Biochemist: The target is a glutaredoxin from Bacillota: MKITVIGSHLCPDTLAALNKLSAVGADIDFKDILSCHADLKEYLKLRDTNALYDEIRGTESLGIPCFVLENNEMTMDIKKALEG

The starting minibinder is: SLKERLIDALTDFAETLAEEARASGNDKVLASSSVYIQFIRNQVERSNDPADIVRKVRKALSTPSMKRQASEDPDIHEGLAEALRVLNRVAAAQ

Backbone model:
Amino acid sequence: MKITVIGSHLCPDTLAALNKLSAVGADIDFKDILSCHADLKEYLKLRDTNALYDEIRGTESLGIPCFVLENNEMTMDIKKALEG
Amino acid sequence: SLKERLIDALTDFAETLAEEARASGNDKVLASSSVYIQFIRNQVERSNDPADIVRKVRKALSTPSMKRQASEDPDIHEGLAEALRVLNRVAAAQ
């Protein structure tokens, strides 16, 4: 299972998700918004434009971790991400 | 092997970060850093692609939070330097 995780290495929820996905043998592409500008810019584009973030925009919440599934479906629900 | 030495260095570094987190009143940034390095160590163990290993580990060790923590704590500085030294040997073997 290939999955992109958009989050932060300083976010406990992100780290928990990475470990759960690793335990099921997922091929994880981790986009870490606090590690480099490229990952941050990718996240900002999603936060600015994607309907998943409609209730998050304008709040103090980051909306991370966010999962991009192999079929390009996006979710913030780790249980749905684990199902593939 | 160099891969096994890198895994050992990352394991030791994660333990150093966890020890310093506890010594600093369960500092959340240090604790998260430890968990993240353990995740990277596990990714290295699963990978058979040396270029991917080098990329993932270097990215993880080069974060601004890691650089700041190493600048403030000699034990973290030493652990980071050792992990980078082993990583550079892996990279050079390519």
């Amino acid at each position: 299972m290939k999955i992109t995780v958009i989050g932060s290495h300083l976010c406990p929820d992100t780290l928990a998700a990475l470990n759960k996905l690793s335990a099921v043998g997922a091929d994880i592409d981790f986009k870490d918004i606090l590690s480099c500008h490229a990952d941050l810019k990718e996240y900002l584009k999603l936060r600015d434009t994607n309907a998943l973030y409609d209730e998050i925009r304008g709040t103090e919440s980051l909306g991370i971790p966010c999962f991009v599934l192999e079929n390009n479906e996006m979710t913030m629900d780790i249980k749905k991400a684990l199902e593939g | 092997s160099l891969k096994e030495r890198l895994i050992d260095a990352l394991t030791d570094f994660a333990e150093t970060l966890a020890e310093e987190a506890r010594a600093s009143g369960n500092d959340k940034v240090l604790a998260s850093s430890s968990v993240y390095i353990q995740f990277i160590r596990n990714q290295v163990e699963r990978s058979n692609d040396p270029a991917d290993i080098v990329r993932k580990v270097r990215k993880a060790l080069s974060t601004p939070s890691m650089k700041r923590q190493a600048s403030e704590d000699p034990d973290i500085h030493e652990g980071l330097a050792e992990a980078l030294r082993v990583l550079n040997r892996v990279a050079a073997a390519q």

Structural biologist: All structures and binding outcomes here are predicted by modelling, not measured.

Biochemist: What does mutating binder Ser32 to Tyr do?

Structural biologist: The serine rests against target Leu10. This mutant comes out ahead in the prediction and becomes the parent for further mutations. Tyrosine reaches target Pro12 and Leu15 as well, probably covering more nonpolar surface.

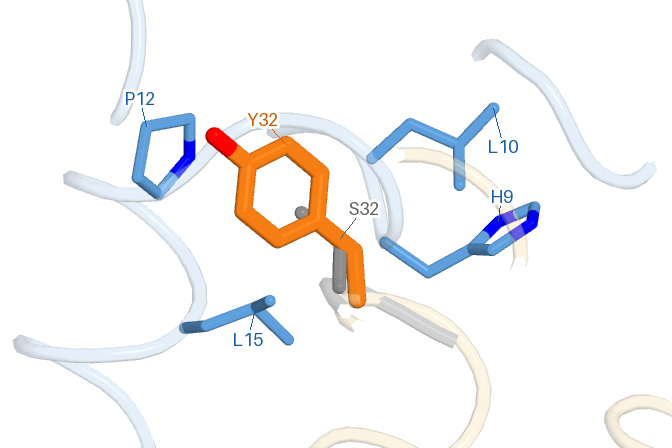
Ser32 to Tyr, with the old side chain gray, the new one orange, and target His9, Leu10, Pro12 and Leu15 blue. Dashes in these pictures mark polar contacts in a single prediction; the text counts only contacts that most of the models share.

Biochemist: And binder Phe39 to Gly, also on helix 2?

Structural biologist: The ring lies against target Leu18, Ser22 and Ile28. The mutant falls far behind, so the parent stays. No reliable pose emerges, plausibly because a hydrophobic anchor is gone and glycine loosens the helix.

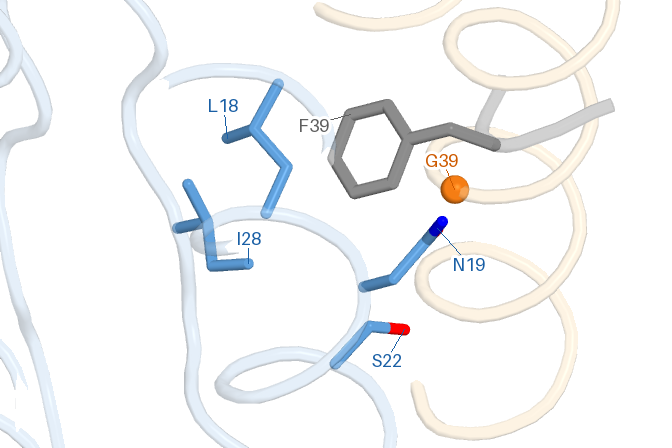
Phe39 to Gly, near target Leu18, Ser22 and Ile28.

Biochemist: What about Phe39 to Val?

Structural biologist: Replacing the same ring, it also lands far behind, again without a dependable pose. Hydrophobic character alone seems insufficient here.

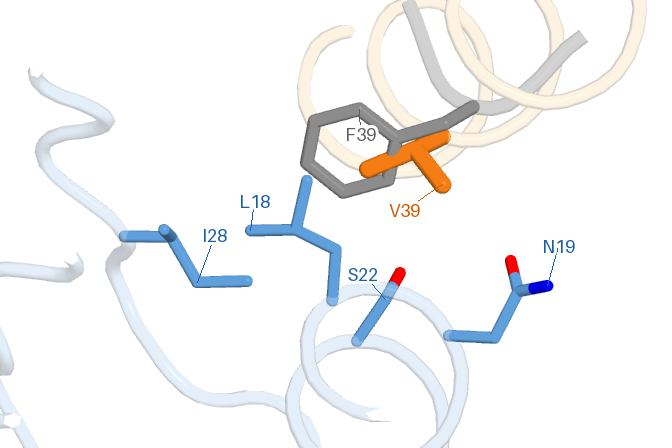
Phe39 to Val, near target Leu18, Ser22 and Ile28.

Biochemist: How does binder Val35 to Leu fare?

Structural biologist: Valine sits on target Leu15. The prediction puts leucine far behind. It only grazes target Asn19, and binder Tyr32 loses target Leu10, suggesting that the longer side chain fits poorly and disturbs nearby packing.

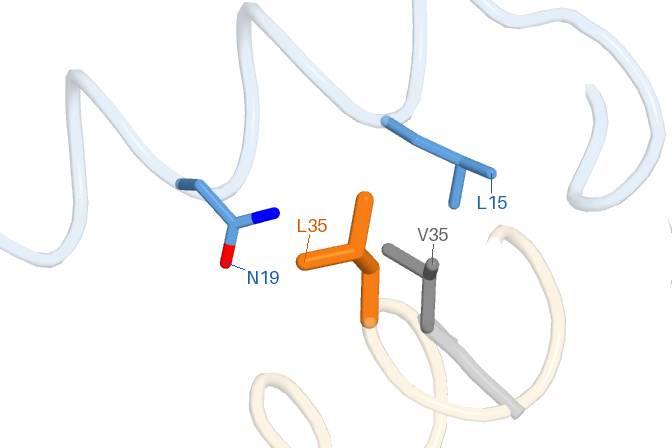
Val35 to Leu, beside target Leu15 and Asn19.

Biochemist: What happens with binder Phe39 to Tyr?

Structural biologist: Phenylalanine covers target Leu18, Ser22 and Ile28. Tyrosine comes out ahead and is carried forward. Its ring still meets Leu18 and Ile28. The hydroxyl may suit the patch's polar edge, though it shows no hydrogen bond to the target.

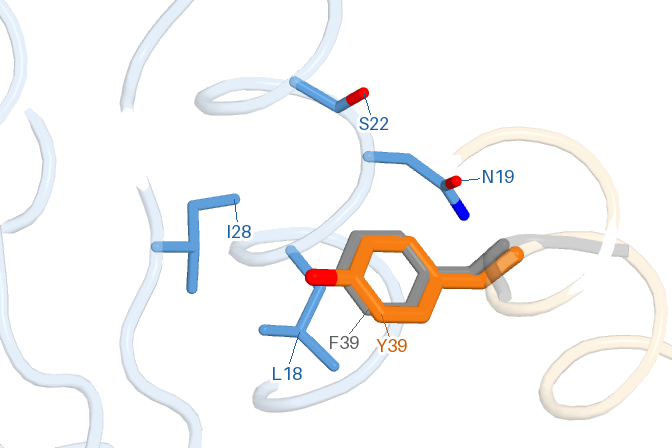
Phe39 to Tyr, with target Leu18, Asn19, Ser22 and Ile28.

Biochemist: And binder Tyr36 to Phe?

Structural biologist: This helix 2 tyrosine contacts target His9, Leu15 and Phe30. The mutant finishes about level, and the parent keeps tyrosine. Phenylalanine has the same partners, so the ring probably matters more than the hydroxyl.

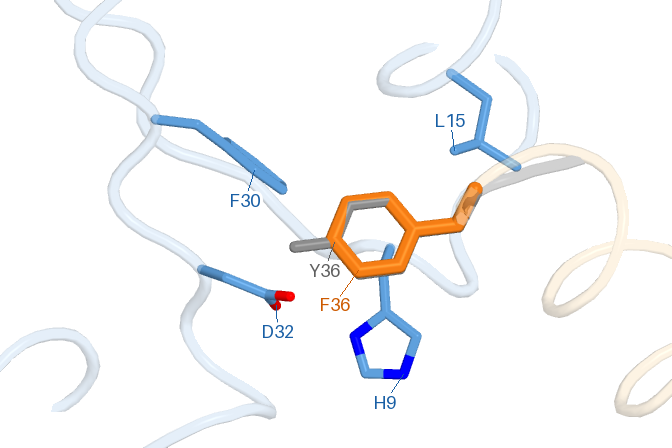
Tyr36 to Phe, among target His9, Leu15 and Phe30.

Biochemist: On binder helix 4, what about Ser65 to Asn?

Structural biologist: Serine hydrogen-bonds to target His9. The mutant moves ahead in the prediction, making it the new parent. Asparagine keeps that bond and also leans on target Leu10, apparently benefiting from its longer reach.

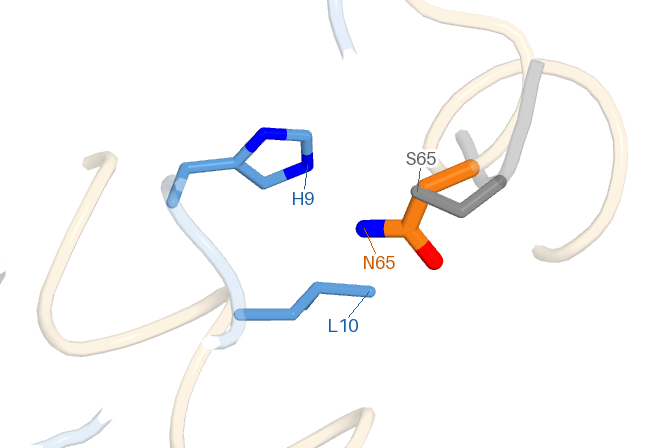
Ser65 to Asn, beside target His9 and Leu10.

Biochemist: What if this parent takes Tyr39 to Phe?

Structural biologist: Tyrosine lies on target Leu18 and Ile28. The reversal comes out behind. Both contacts survive, but binder Gln43 loses its hydrogen bond to target Ser22, so the hydroxyl may help organize neighbouring polar groups.

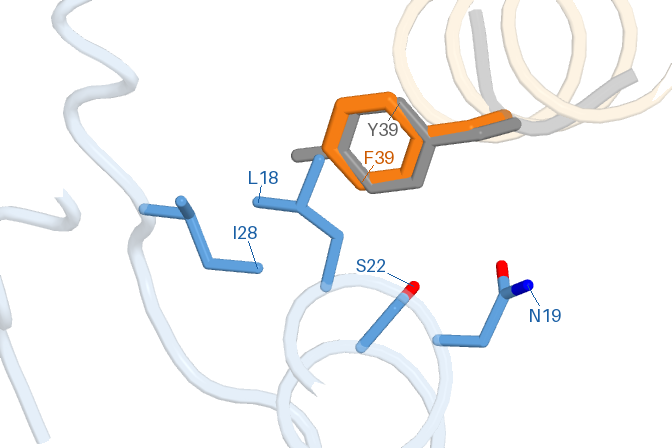
Tyr39 to Phe, near target Leu18, Ser22 and Ile28.

Biochemist: How about binder Pro64 to Gln?

Structural biologist: Proline, at the start of helix 4, only brushes target Leu34 and Ser35. The prediction is essentially unchanged, and proline stays. Glutamine makes no lasting target contact, suggesting those light touches are dispensable.

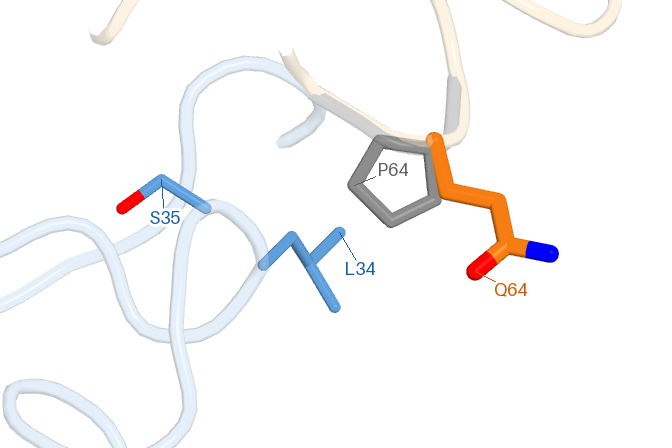
Pro64 to Gln, by target Leu34 and Ser35.

Biochemist: And Pro64 to Ala?

Structural biologist: Replacing that same lightly engaged proline, alanine falls behind. Like glutamine, it has no persistent target partner, so the contacts don't explain the difference.

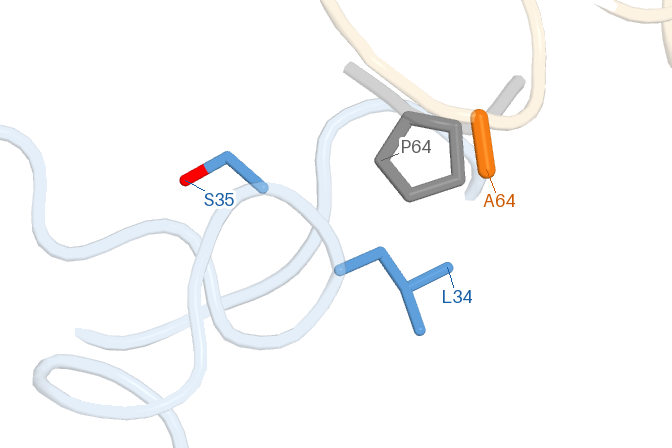
Pro64 to Ala, by target Leu34 and Ser35.

Biochemist: What does Asp52 to Lys do on binder helix 3?

Structural biologist: Aspartate has no stable contact with the target. The mutant roughly ties and is not kept. Lysine forms a salt bridge with target Asp27, and binder Lys56 hydrogen-bonds to the backbone of target Ile28. The cost of shedding water may cancel these gains.

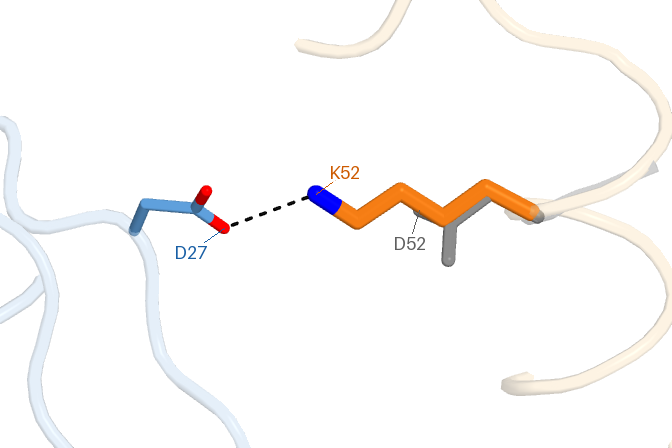
Asp52 to Lys, with target Asp27.

Biochemist: And binder Tyr32 to Pro?

Structural biologist: Tyrosine spans target Leu10, Pro12 and Leu15. Proline comes out about even, leaving the parent in place. It touches only Leu10, which binder Val29 and Asn65 both lose. A new hydrogen bond from binder Arg46 to the backbone of target Ala26 appears, but the contacts don't clearly explain the tie.

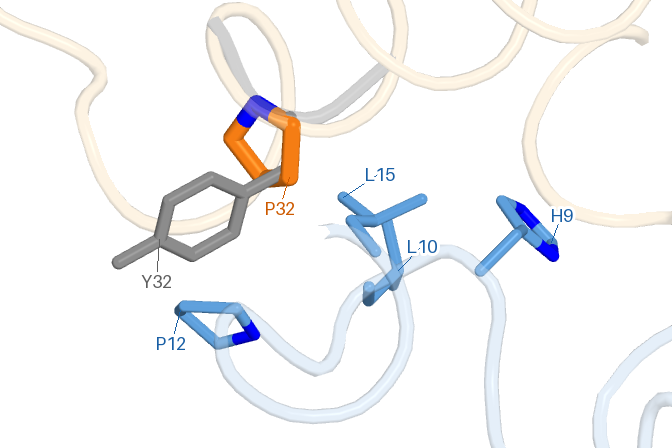
Tyr32 to Pro, near target Leu10, Pro12 and Leu15.

Biochemist: What about Thr63 to Val, in the binder's loop?

Structural biologist: Threonine nestles against target His9 and Ser35. The prediction hardly moves, so threonine remains. The similarly shaped valine holds both contacts, implying that the hydroxyl contributes little.

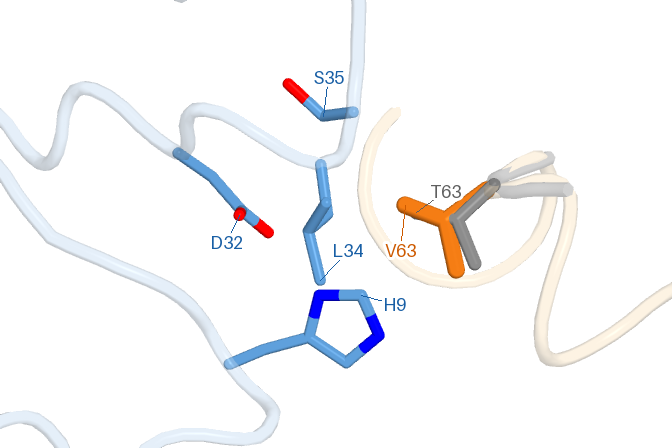
Thr63 to Val, beside target His9 and Ser35.

Biochemist: How does binder Asn65 to Ala do?

Structural biologist: Asparagine hydrogen-bonds to target His9 and touches Leu10. This mutant ends up behind. Alanine merely skims both residues, probably suffering from its short reach and lack of a polar group.

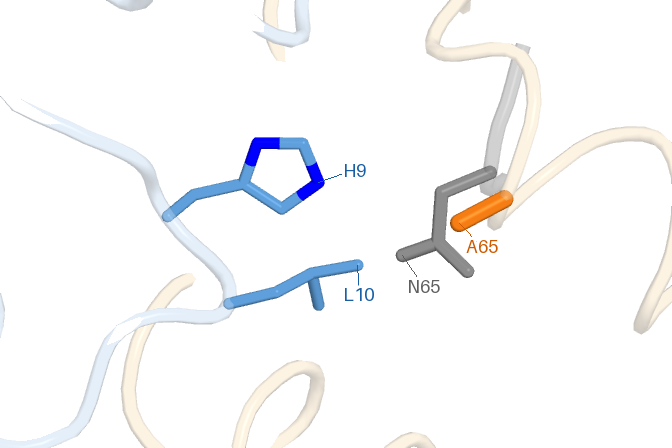
Asn65 to Ala, beside target His9 and Leu10.

Biochemist: And binder Val35 to Thr?

Structural biologist: Valine's partner is target Leu15. Threonine draws about level and is not adopted. It keeps that contact, while binder Arg46 gains packing against target Gly25 and hydrogen bonds to the backbones of Gly25 and Ala26. Given the leucine result, a compact, beta-branched shape seems to be what fits.

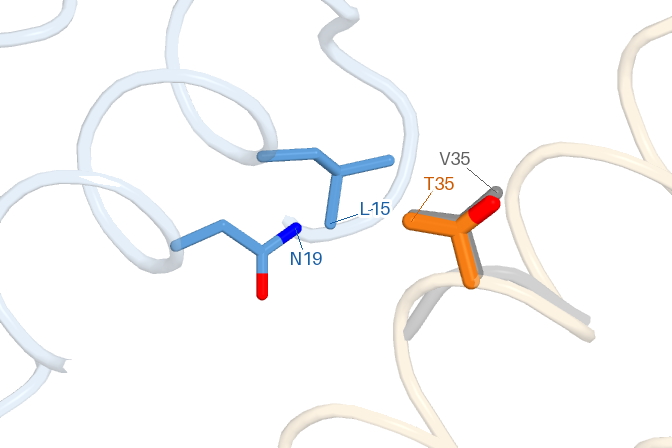
Val35 to Thr, beside target Leu15 and Asn19.

Biochemist: What comes of binder Tyr39 to Ile?

Structural biologist: The ring covers target Leu18 and Ile28. Isoleucine trails far behind in the prediction. It meets target Leu15, Leu18 and Asn19 but misses Ile28, and binder Arg46 loses a hydrogen bond to target Ser22. Spanning this patch appears to take a long, flat aromatic side chain.

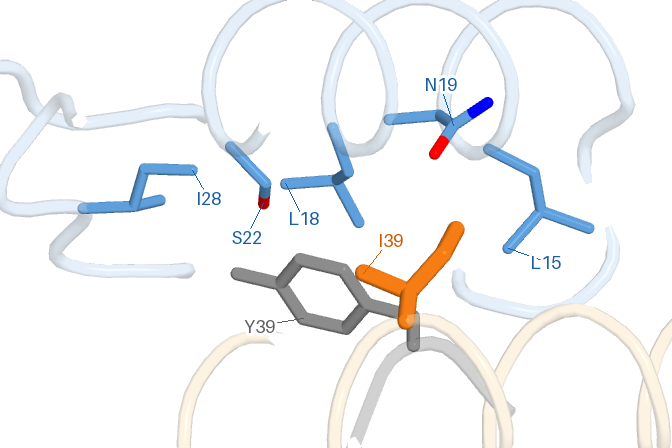
Tyr39 to Ile, among target Leu15, Leu18, Asn19, Ser22 and Ile28.

Biochemist: And binder Tyr32 to Ala?

Structural biologist: Tyrosine lies across target Leu10, Pro12 and Leu15. The mutant drops far behind. Alanine retains only Leu10, although binder Arg46 picks up target Gly25 and the Ala26 backbone. Lost packing may contribute, but proline gives up the same partners and stays level, so contacts alone cannot account for this.

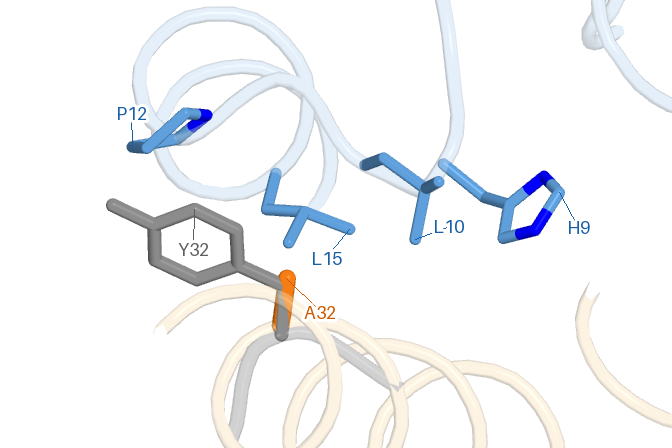
Tyr32 to Ala, near target Leu10, Pro12 and Leu15.

Biochemist: What about binder Ser33 to Leu?

Structural biologist: This helix 2 serine scarcely reaches target Leu10. Leucine comes out far behind. It just brushes target His9, binder Val29 loses target Leu10, and binder Arg46 trades a backbone hydrogen bond at target Ser22 for one at Ala26. Changes at both ends suggest that the bulk shifts how the helix sits.

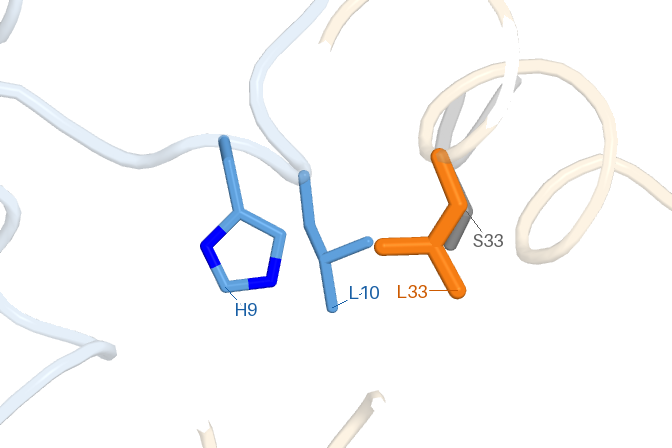
Ser33 to Leu, by target His9 and Leu10.

Biochemist: Which design is best overall?

Structural biologist: The parent carrying Ser32 to Tyr, Phe39 to Tyr and Ser65 to Asn. It comes out far ahead of the start in the prediction, with a confidently modelled interface: SLKERLIDALTDFAETLAEEARASGNDKVLAYSSVYIQYIRNQVERSNDPADIVRKVRKALSTPNMKRQASEDPDIHEGLAEALRVLNRVAAAQ

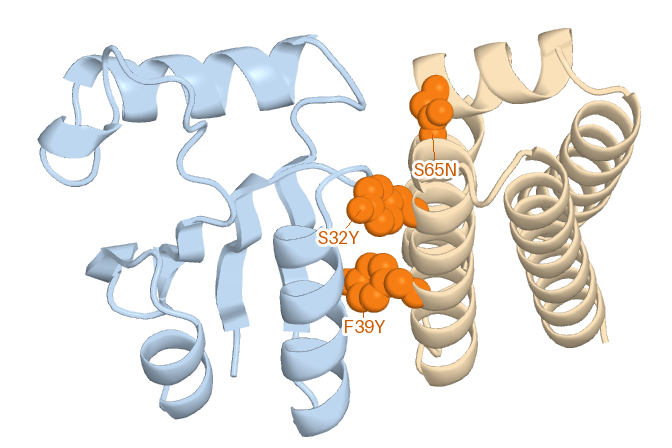
The final complex, with the target pale blue, the binder pale orange and side chains that differ from the start as orange spheres.

Biochemist: So what does this target want from a binder?

Structural biologist: The predictions favor an aromatic face on binder helix 2. Position 39 needs a ring, preferably tyrosine, over target Leu18 and Ile28. Position 36 takes tyrosine or phenylalanine against target His9, Leu15 and Phe30. Tyrosine at 32 covers target Leu10, Pro12 and Leu15, though proline does about as well. Among these rings, position 35 suits a compact valine or threonine.

Around that core, the favored design has asparagine at 65 bonding to target His9, and threonine at 63, where valine also fits. Binder Gln43 and Arg46 hydrogen-bond to target Ser22, and binder Lys59 pairs with target Asp39, though no mutant tests these directly.

The predictions disfavor glycine or aliphatic residues at binder position 39, leucine at 33 or 35, and alanine at 32, 64 or 65. An extra salt bridge at the rim, from position 52, brings no predicted gain.